How does a small protein hold on to an exposed β-strand whose surroundings are partly greasy and partly charged? It must satisfy backbone hydrogen bonds, cover nonpolar side chains and accommodate nearby charges, all in one pose. That is the problem set by our target, a FecR protein domain-containing protein from Acetobacter. Structures and binding changes alike are computed here, not measured.

The target sequence: MPEKMHDHFVMRHRGRQAPQQYVWNGNRVTVDARSGAYFSSSKTKNIMQVADGRIGMEIQRNQTWISAGALKLAGKNANFDIKLQGQTVILSLYAGTMNWLREAQHHAITSPQVFHFSKRKSDSSELIKSHPLTGDASLVQQAWRNGQIILNNSTLQAAVEEFNQYSDTQCLISSNSLNQRKISGSFDLLKIKDFAQAVSFLLGCKTKYEKGKIVFYV

The starting minibinder, of 66 residues: MTRLEFLTRVIRDFRRRYRHYPGGTFVFETEERDGELIVYPSLVRRDEDGREEVFRFDPIRARIEQ

Structure prediction before any mutation:
Amino acid sequence: MPEKMHDHFVMRHRGRQAPQQYVWNGNRVTVDARSGAYFSSSKTKNIMQVADGRIGMEIQRNQTWISAGALKLAGKNANFDIKLQGQTVILSLYAGTMNWLREAQHHAITSPQVFHFSKRKSDSSELIKSHPLTGDASLVQQAWRNGQIILNNSTLQAAVEEFNQYSDTQCLISSNSLNQRKISGSFDLLKIKDFAQAVSFLLGCKTKYEKGKIVFYV
Amino acid sequence: MTRLEFLTRVIRDFRRRYRHYPGGTFVFETEERDGELIVYPSLVRRDEDGREEVFRFDPIRARIEQ
């Protein structure tokens, strides 16, 4: 007989606000702004299904099954982020190992690495690409869990996209020459105006406030 | 109280208190505003016609320490 699931609930973080943390069956879970997941458990299984956005998780000793789009994973002692982005599922595995479940096959995947999977099931849930996390990259990528954005030679375009997740006031880049300009620094993810001030100072660009937006231009 | 402590307690206590409710899925939506963390609990289920019903509980709030 199939095992009856005893416990299930949804956690959803409503707004553009700081990520939220809680403990579920001994696992530390972080839910990003405007993100959510379905959680269920039984005597032998913990299941987390990513519904939207980005979820961080530290699995202790209990076997946990994870799905996101068509991607299916299993982990027992792992630290990771999983993010639904467009047609891609991005897995950042910081510590431990996980199994990528393809049909009847299990493929061990190891840390520290970032993996990009196809979100769709129709033709395949395929690994698109992967790359190792070297140096401080794991710490930089986990900073959001603690309310920080760490930029390490990041493009202005990427930085703006990240800050815009946490603010009703949005940054925009109107001069194309700025998109690929590089910025480094550590910021509170809720303080987009501090970020904007730093951009203006460091890149020598101009800012203007227009209809609730901060626009960077030359 | 930290966000981790508050959310962990709210979810655990709510599930225990209401574990006898038949059918449906509990949904916890969270919001933080002015140093206060707010949880909006609800129960989502389907009626006899397959239409989604949502039952909303009173929000649960706490002041959050840095």

The binder's first strand pairs with the target backbone at Val10, Arg12 and Arg14, while its helix lies across target Phe9, Met11 and Gln20 through Val23. Each mutant is built on and compared with the template, meaning the best design so far.

If Leu4→Glu + Thr25→Arg is applied to the binder, predicted binding stays about flat. On the helix, Glu4 keeps leucine's contacts with target Gln21, Tyr22 and Val23 and adds a salt bridge to Arg28. On the strand, Arg25 retains target His8 but gives up Phe9 and Tyr38. A gain and a loss may be cancelling, and the template is unchanged.

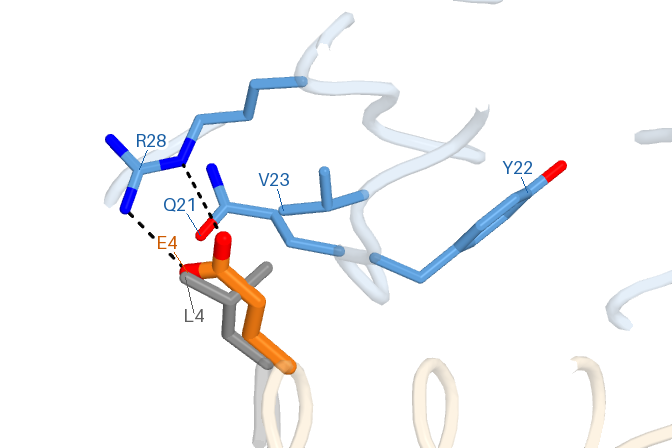
Leu4→Glu beside target Gln21, Tyr22, Val23 and Arg28, with the old side chain gray, the new one orange and target residues blue. These views use one predicted model apiece and draw its polar contacts as dashes; the text goes by what most predictions agree on, which may be fewer bonds.

If the binder takes on Gly24→Ser + Val27→Ile + Leu37→Phe, its predicted engagement with the target is impaired. In the template, Val27 rests against target Val10, while Gly24 and the second strand's Leu37 only graze target His8 and Gln20, respectively. The mutant cannot be placed reliably, so contacts do not identify the culprit.

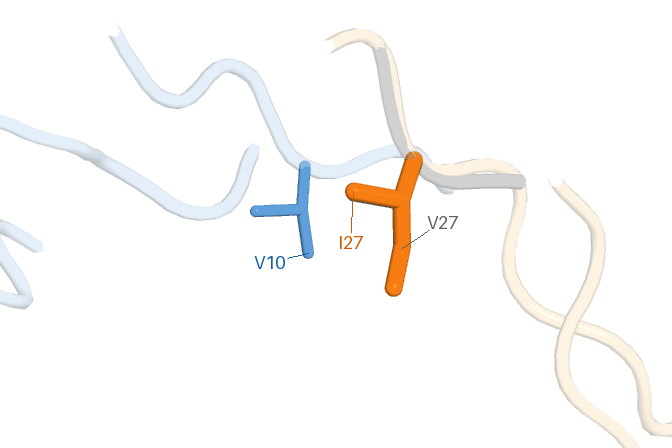
Val27→Ile beside target Val10.

The Arg15→Leu + Glu32→Asp mutant is predicted to bind far more tightly than the template. Helix position 15 surrenders its salt bridge to target Asp7 but stays against Phe9, whose ring plausibly suits a nonpolar neighbor. On the strand, Asp32 keeps the backbone hydrogen bond to target Gln17 and loses the bond to Gln20, which binder Arg3 and Thr30 now contact. Neither swap can be credited alone, and both enter the template.

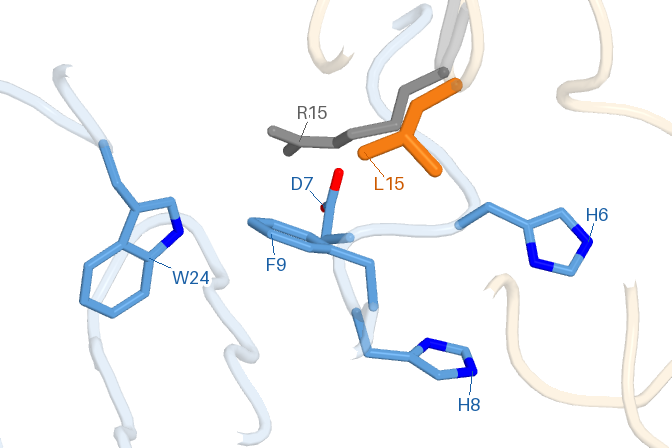
Arg15→Leu among target Asp7, His8, Phe9 and Trp24.

When Thr8→Ile + Gly24→Arg is modeled, the complex is greatly destabilized, and no dependable arrangement emerges. The template's helical Thr8 hydrogen-bonds to the backbone of target Val23, and its Gly24 makes a backbone hydrogen bond to target His8. Isoleucine lacks threonine's hydroxyl and arginine lacks glycine's flexibility, so either swap could be responsible.

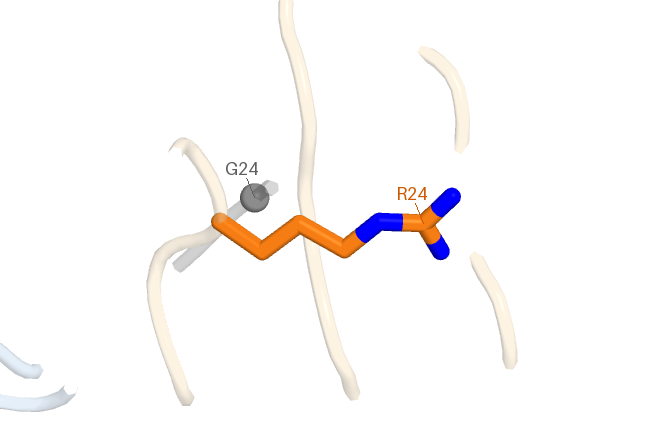
Gly24→Arg, with no target residue near enough to be drawn.

Checked in silico, Arg19→Lys + Glu29→Gln + Glu31→Pro looks like a major downgrade, with no trustworthy binding geometry. Beforehand, loop residue Arg19 touches target Met5, Glu29 forms salt bridges with target Arg12 and Arg14, and Glu31 skims target Gln17. Glutamine removes the charge behind those bridges, and proline may distort the pairing strand.

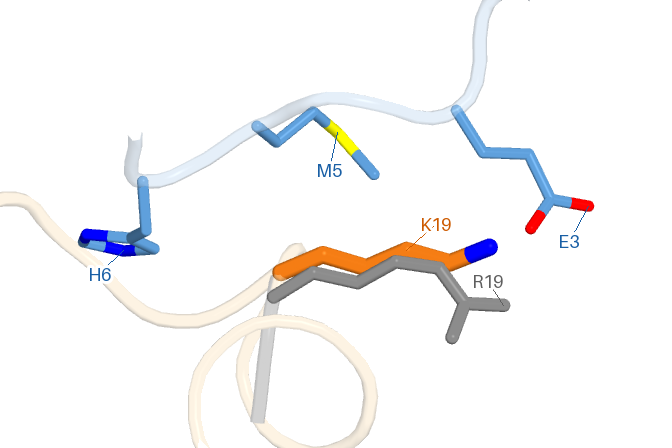
Arg19→Lys, laid onto the template's pose, near target Glu3, Met5 and His6.

Once Thr30→Tyr + Glu31→Asp is made, the modeled interaction is undermined. Tyr30 spreads over target Met11, Arg12, His13 and Gln20 but loses the backbone pairing with Arg14, while binder position 31 remains peripheral. Binder Arg3 also leaves target Gln20, although Asp32 gains a bond there. Added side-chain contact apparently fails to repay the disturbed pairing.

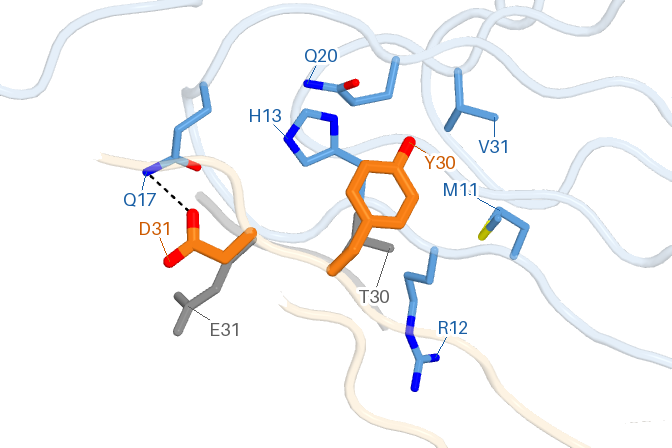
Thr30→Tyr + Glu31→Asp near target Met11, Arg12, His13, Gln17 and Gln20.

If Leu4→Lys + Leu15→His is applied, predicted binding falls steeply. Lys4 gains a backbone hydrogen bond with target Gln21 but brings positive charge close to Arg28. His15 keeps target Phe9, reaches Asp7 and bonds to the His8 backbone. Charge repulsion, a more polar neighbor for the phenyl ring, or both may outweigh the new bonds.

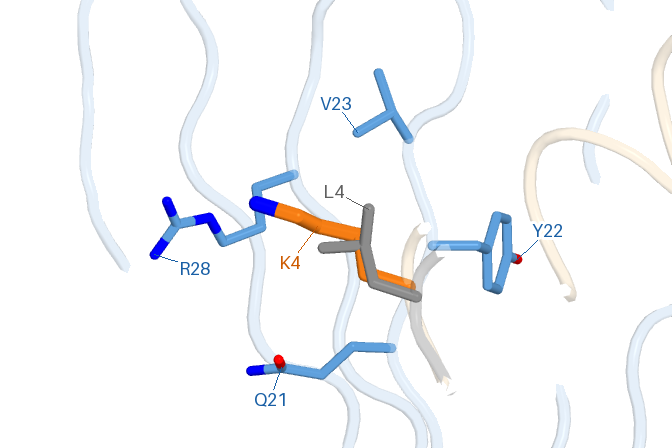
Leu4→Lys beside target Gln21, Tyr22, Val23 and Arg28.

If the binder takes on Ile11→Val + Phe26→Leu, its engagement is expected to be enhanced. The smaller Val11 keeps target Phe9 and releases Met11 and Tyr22, which its helix neighbor Leu7 picks up. On the strand, Leu26 trades contact with target His6 for Phe9 and extends the backbone pairing to His8. Trimming bulk may let helix and strand settle more closely, and both swaps are carried forward.

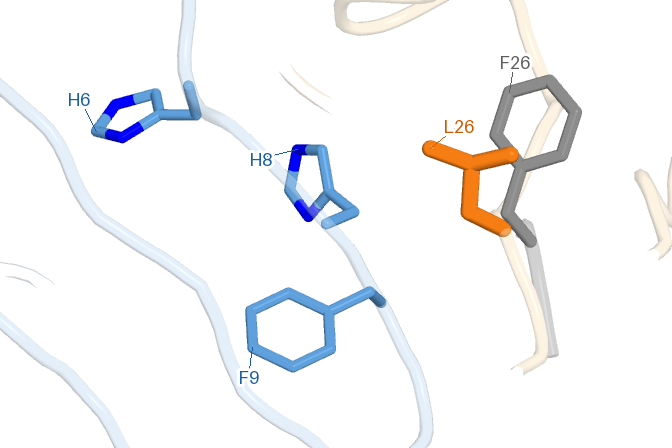
Phe26→Leu beside target His6, His8 and Phe9.

The Leu4→Glu + Tyr21→Glu + Pro41→Ile mutant should, by prediction, bind more tightly than the template. Glu4 keeps target Gln21, lets go of Tyr22 and Val23, and forms a salt bridge with Arg28. Binder positions 21, in a loop, and 41, in the second strand, make no lasting target contact before or after. The bridge is a tempting explanation, but Glu4 brought no net gain alongside Arg25, and the other swaps could act through the fold. All three join the template.

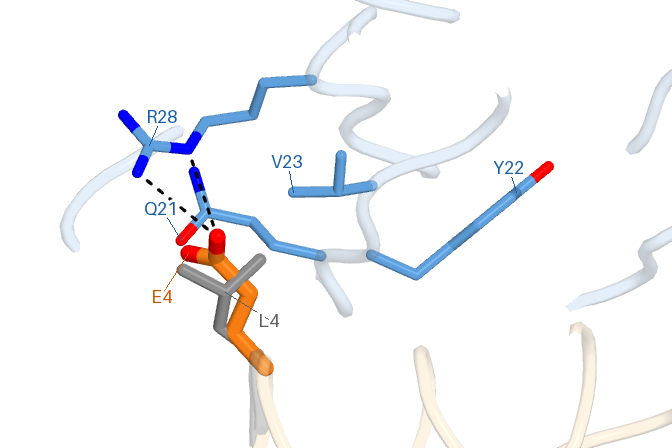
Leu4→Glu with target Gln21, Tyr22, Val23 and Arg28.

When Glu4→Asp + Arg19→Ile is modeled, the complex is destabilized. Asp4 still reaches target Gln21 and Arg28. Arg19, which in this template forms a salt bridge with target Asp7, gives way to an isoleucine that merely lies against target His6 and Asp7. The lost charge pair is a plausible cause, though the shorter acid may contribute.

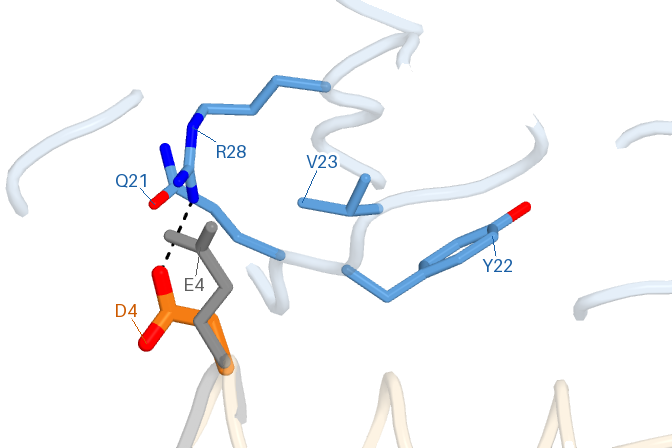
Glu4→Asp beside target Gln21, Tyr22, Val23 and Arg28.

Checked in silico, Phe28→Pro + Glu29→Tyr + Asp32→Leu looks like a severe downgrade, and its placement is uncertain. In the template, Phe28 covers target Phe9 and Met11 while pairing with the backbone of Val10 and Arg12. Proline has neither the aromatic ring nor the amide hydrogen for that job. The other swaps remove the acids facing target Arg12, Arg14 and Gln20, so several losses probably combine.

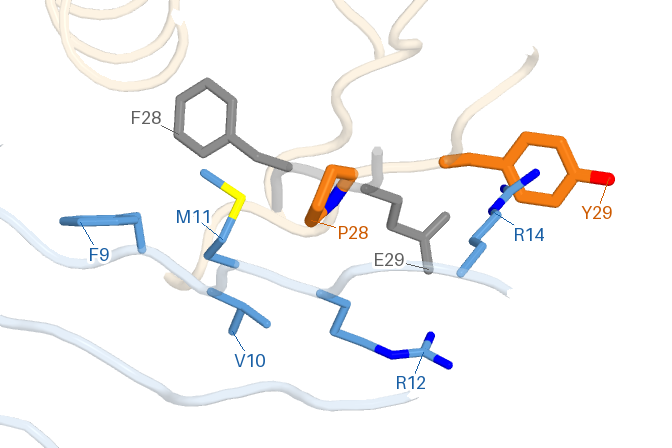
Phe28→Pro + Glu29→Tyr, laid onto the template's pose, near target Phe9, Val10, Met11, Arg12 and Arg14.

Once Arg3→Asp + Gly24→Val is made, the predicted interaction is roughly preserved. Helix position 3 loses its hydrogen bond to target Gln20, which binder Leu37 now contacts, and Val24 brushes target His8 as lightly as glycine does. Neither that bond nor the glycine seems essential here. The template stays as it is.

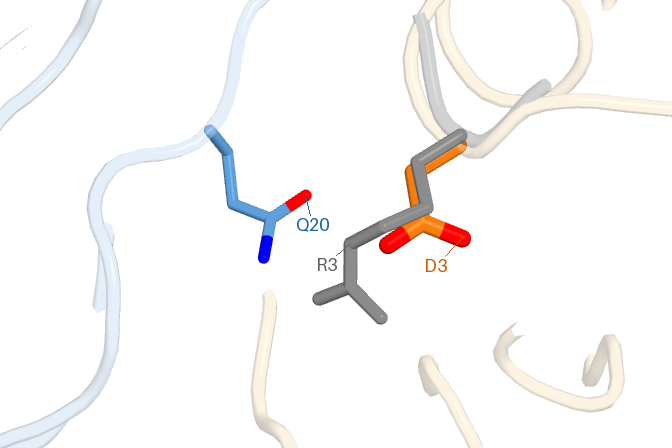
Arg3→Asp beside target Gln20.

If Thr25→Val + Glu31→Trp is applied, computed binding stays about level. Val25 adds target Tyr38 to His8 and Phe9, and Trp31 adds target Gly15 to Arg14. However, target Arg14 loses its backbone bond with binder Thr30 and its contact with binder Tyr40. The changes may offset one another, and neither swap is kept.

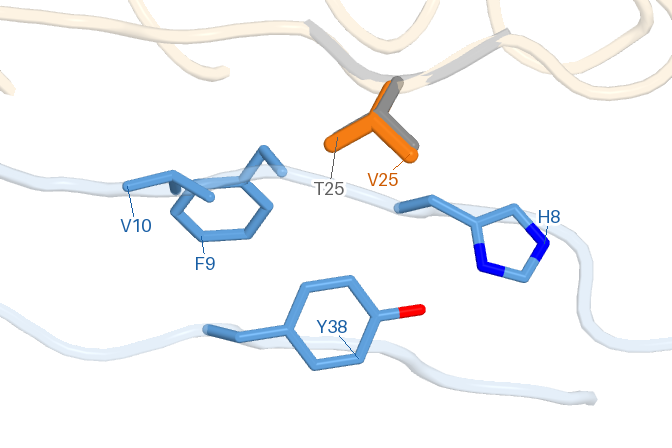
Thr25→Val among target His8, Phe9, Val10 and Tyr38.

If the binder takes on Glu31→Leu + Asp32→Met, its engagement is expected to be largely preserved. Leu31 leaves target Arg14 and only grazes Gln17. Met32 drops the hydrogen bond to target Gln20 but retains the backbone bond to Gln17, which needs no particular side chain. This end of the strand appears permissive, and the template stands.

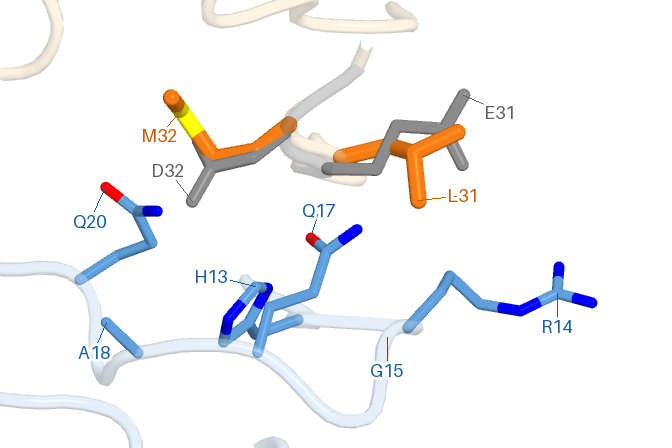
Glu31→Leu + Asp32→Met near target His13, Arg14, Gln17 and Gln20.

The Leu26→Trp + Phe28→Tyr + Glu29→Lys mutant is predicted to bind far less tightly, and it finds no convincing seat on the target. The template's Leu26 and Phe28 pair with the target backbone from His8 to Arg12, where larger side chains may not fit. Lys29 also puts a positive charge where glutamate paired with target Arg12 and Arg14. Crowding and repulsion cannot be separated here.

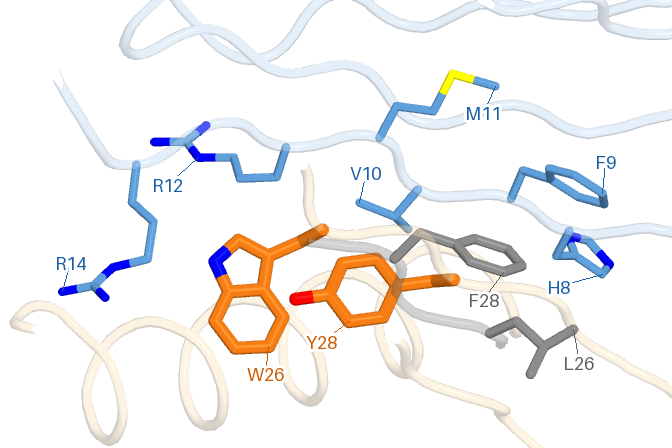
Leu26→Trp + Phe28→Tyr, laid onto the template's pose, along target His8 through Arg12 and Arg14.

When Glu4→Asp + Leu7→Gln is modeled, the complex is strongly destabilized. Asp4 again keeps the bridge to target Arg28. Gln7 hydrogen-bonds to the backbone of target Gln21 but abandons Met11 and Tyr22, which leucine covered. Uncovering that nonpolar patch is probably costly, although Asp4 now appears in two weakened predictions and may share the blame.

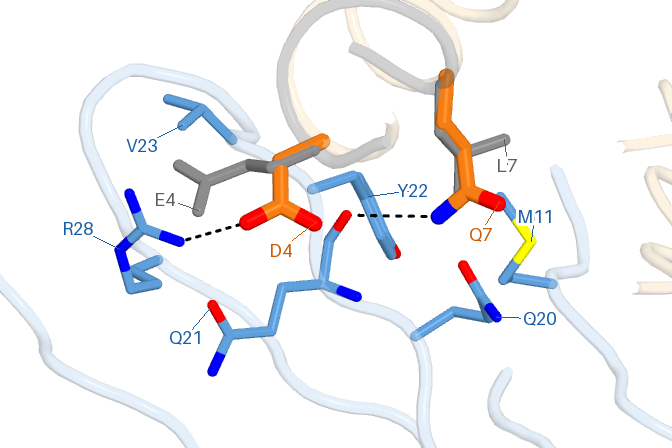
Glu4→Asp + Leu7→Gln near target Met11, Gln21, Tyr22 and Arg28.

Checked in silico, Thr8→Ala + Val11→Thr + Glu29→Ile looks like a large step down. Ala8 loses both the hydrogen bond and the side-chain contact with target Val23. Thr11 slips off target Phe9 and scarcely reaches Met11. Ile29 still lies against target Arg14 but cannot form salt bridges with it or Arg12. Each swap removes a different kind of interaction, and any could matter.

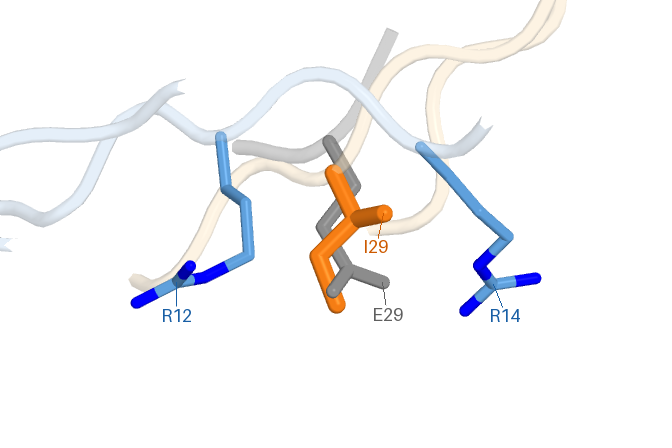
Glu29→Ile beside target Arg12 and Arg14.

Once Glu4→His + Leu15→Met + Tyr40→Lys is made, the predicted interaction is weakened. His4 replaces the salt bridge to target Arg28 with a hydrogen bond, Met15 adds target His8 to Asp7 and Phe9, and Lys40 loses tyrosine's contact with target Arg14. Backbone bonds from binder Leu26 to target His8 and binder Thr30 to target Arg14 also disappear, suggesting that the pairing frays at both ends.

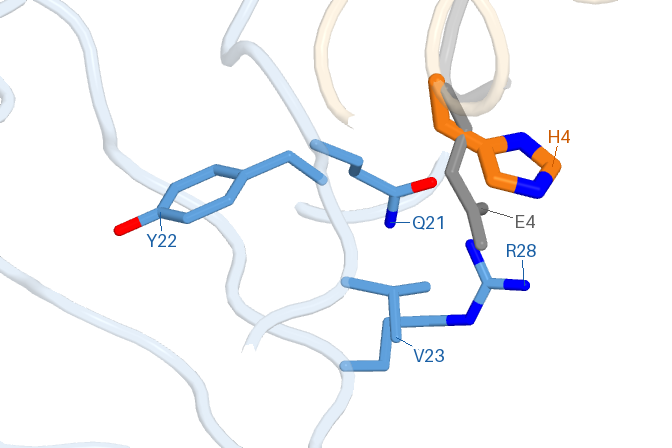
Glu4→His beside target Gln21, Tyr22, Val23 and Arg28.

The best design overall therefore carries Leu4→Glu + Ile11→Val + Arg15→Leu + Tyr21→Glu + Phe26→Leu + Glu32→Asp + Pro41→Ile. Its interface is modeled with confidence, and it is predicted to bind far better than the starting design.

Its sequence: MTREEFLTRVVRDFLRRYRHEPGGTLVFETEDRDGELIVYISLVRRDEDGREEVFRFDPIRARIEQ

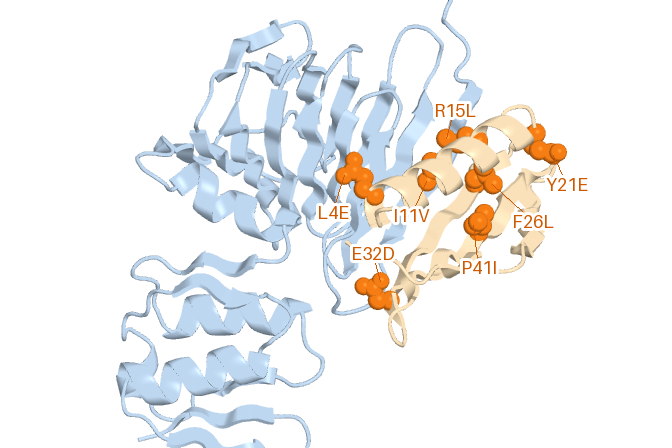
The whole final complex, with the target pale blue, the binder pale orange and side chains that differ from the start as orange spheres.

What does this target want? The predictions favor, first, a regular binder strand in which positions 26, 28 and 30 pair with the target backbone from His8 to Arg14. The favored side chains are a modest hydrophobe at 26, phenylalanine at 28 over target Phe9 and Met11, and a compact threonine at 30. Second, they favor a helix presenting aliphatic Leu7, Val11 and Leu15 to the patch formed by target Phe9, Met11 and Tyr22, with binder Thr8 offering its hydroxyl to the backbone of target Val23. Third, they favor complementary charges around that core: binder Glu4 for target Arg28, binder Glu29 for target Arg12 and Arg14, and binder Arg19 for target Asp7. Binder positions 3, 24, 25, 31 and 32 tolerate at least some variety.

The predictions disfavor proline in the pairing strand, added bulk at its center, positive charge facing the target's arginines, loss of the acid at binder position 29 or the hydroxyl at 8, and polar replacements at 7, 11 and 15. Because the swaps come in groups, each of these preferences is an inference. Across the mutants, a new contact seldom appears to help when it costs backbone pairing or nonpolar coverage.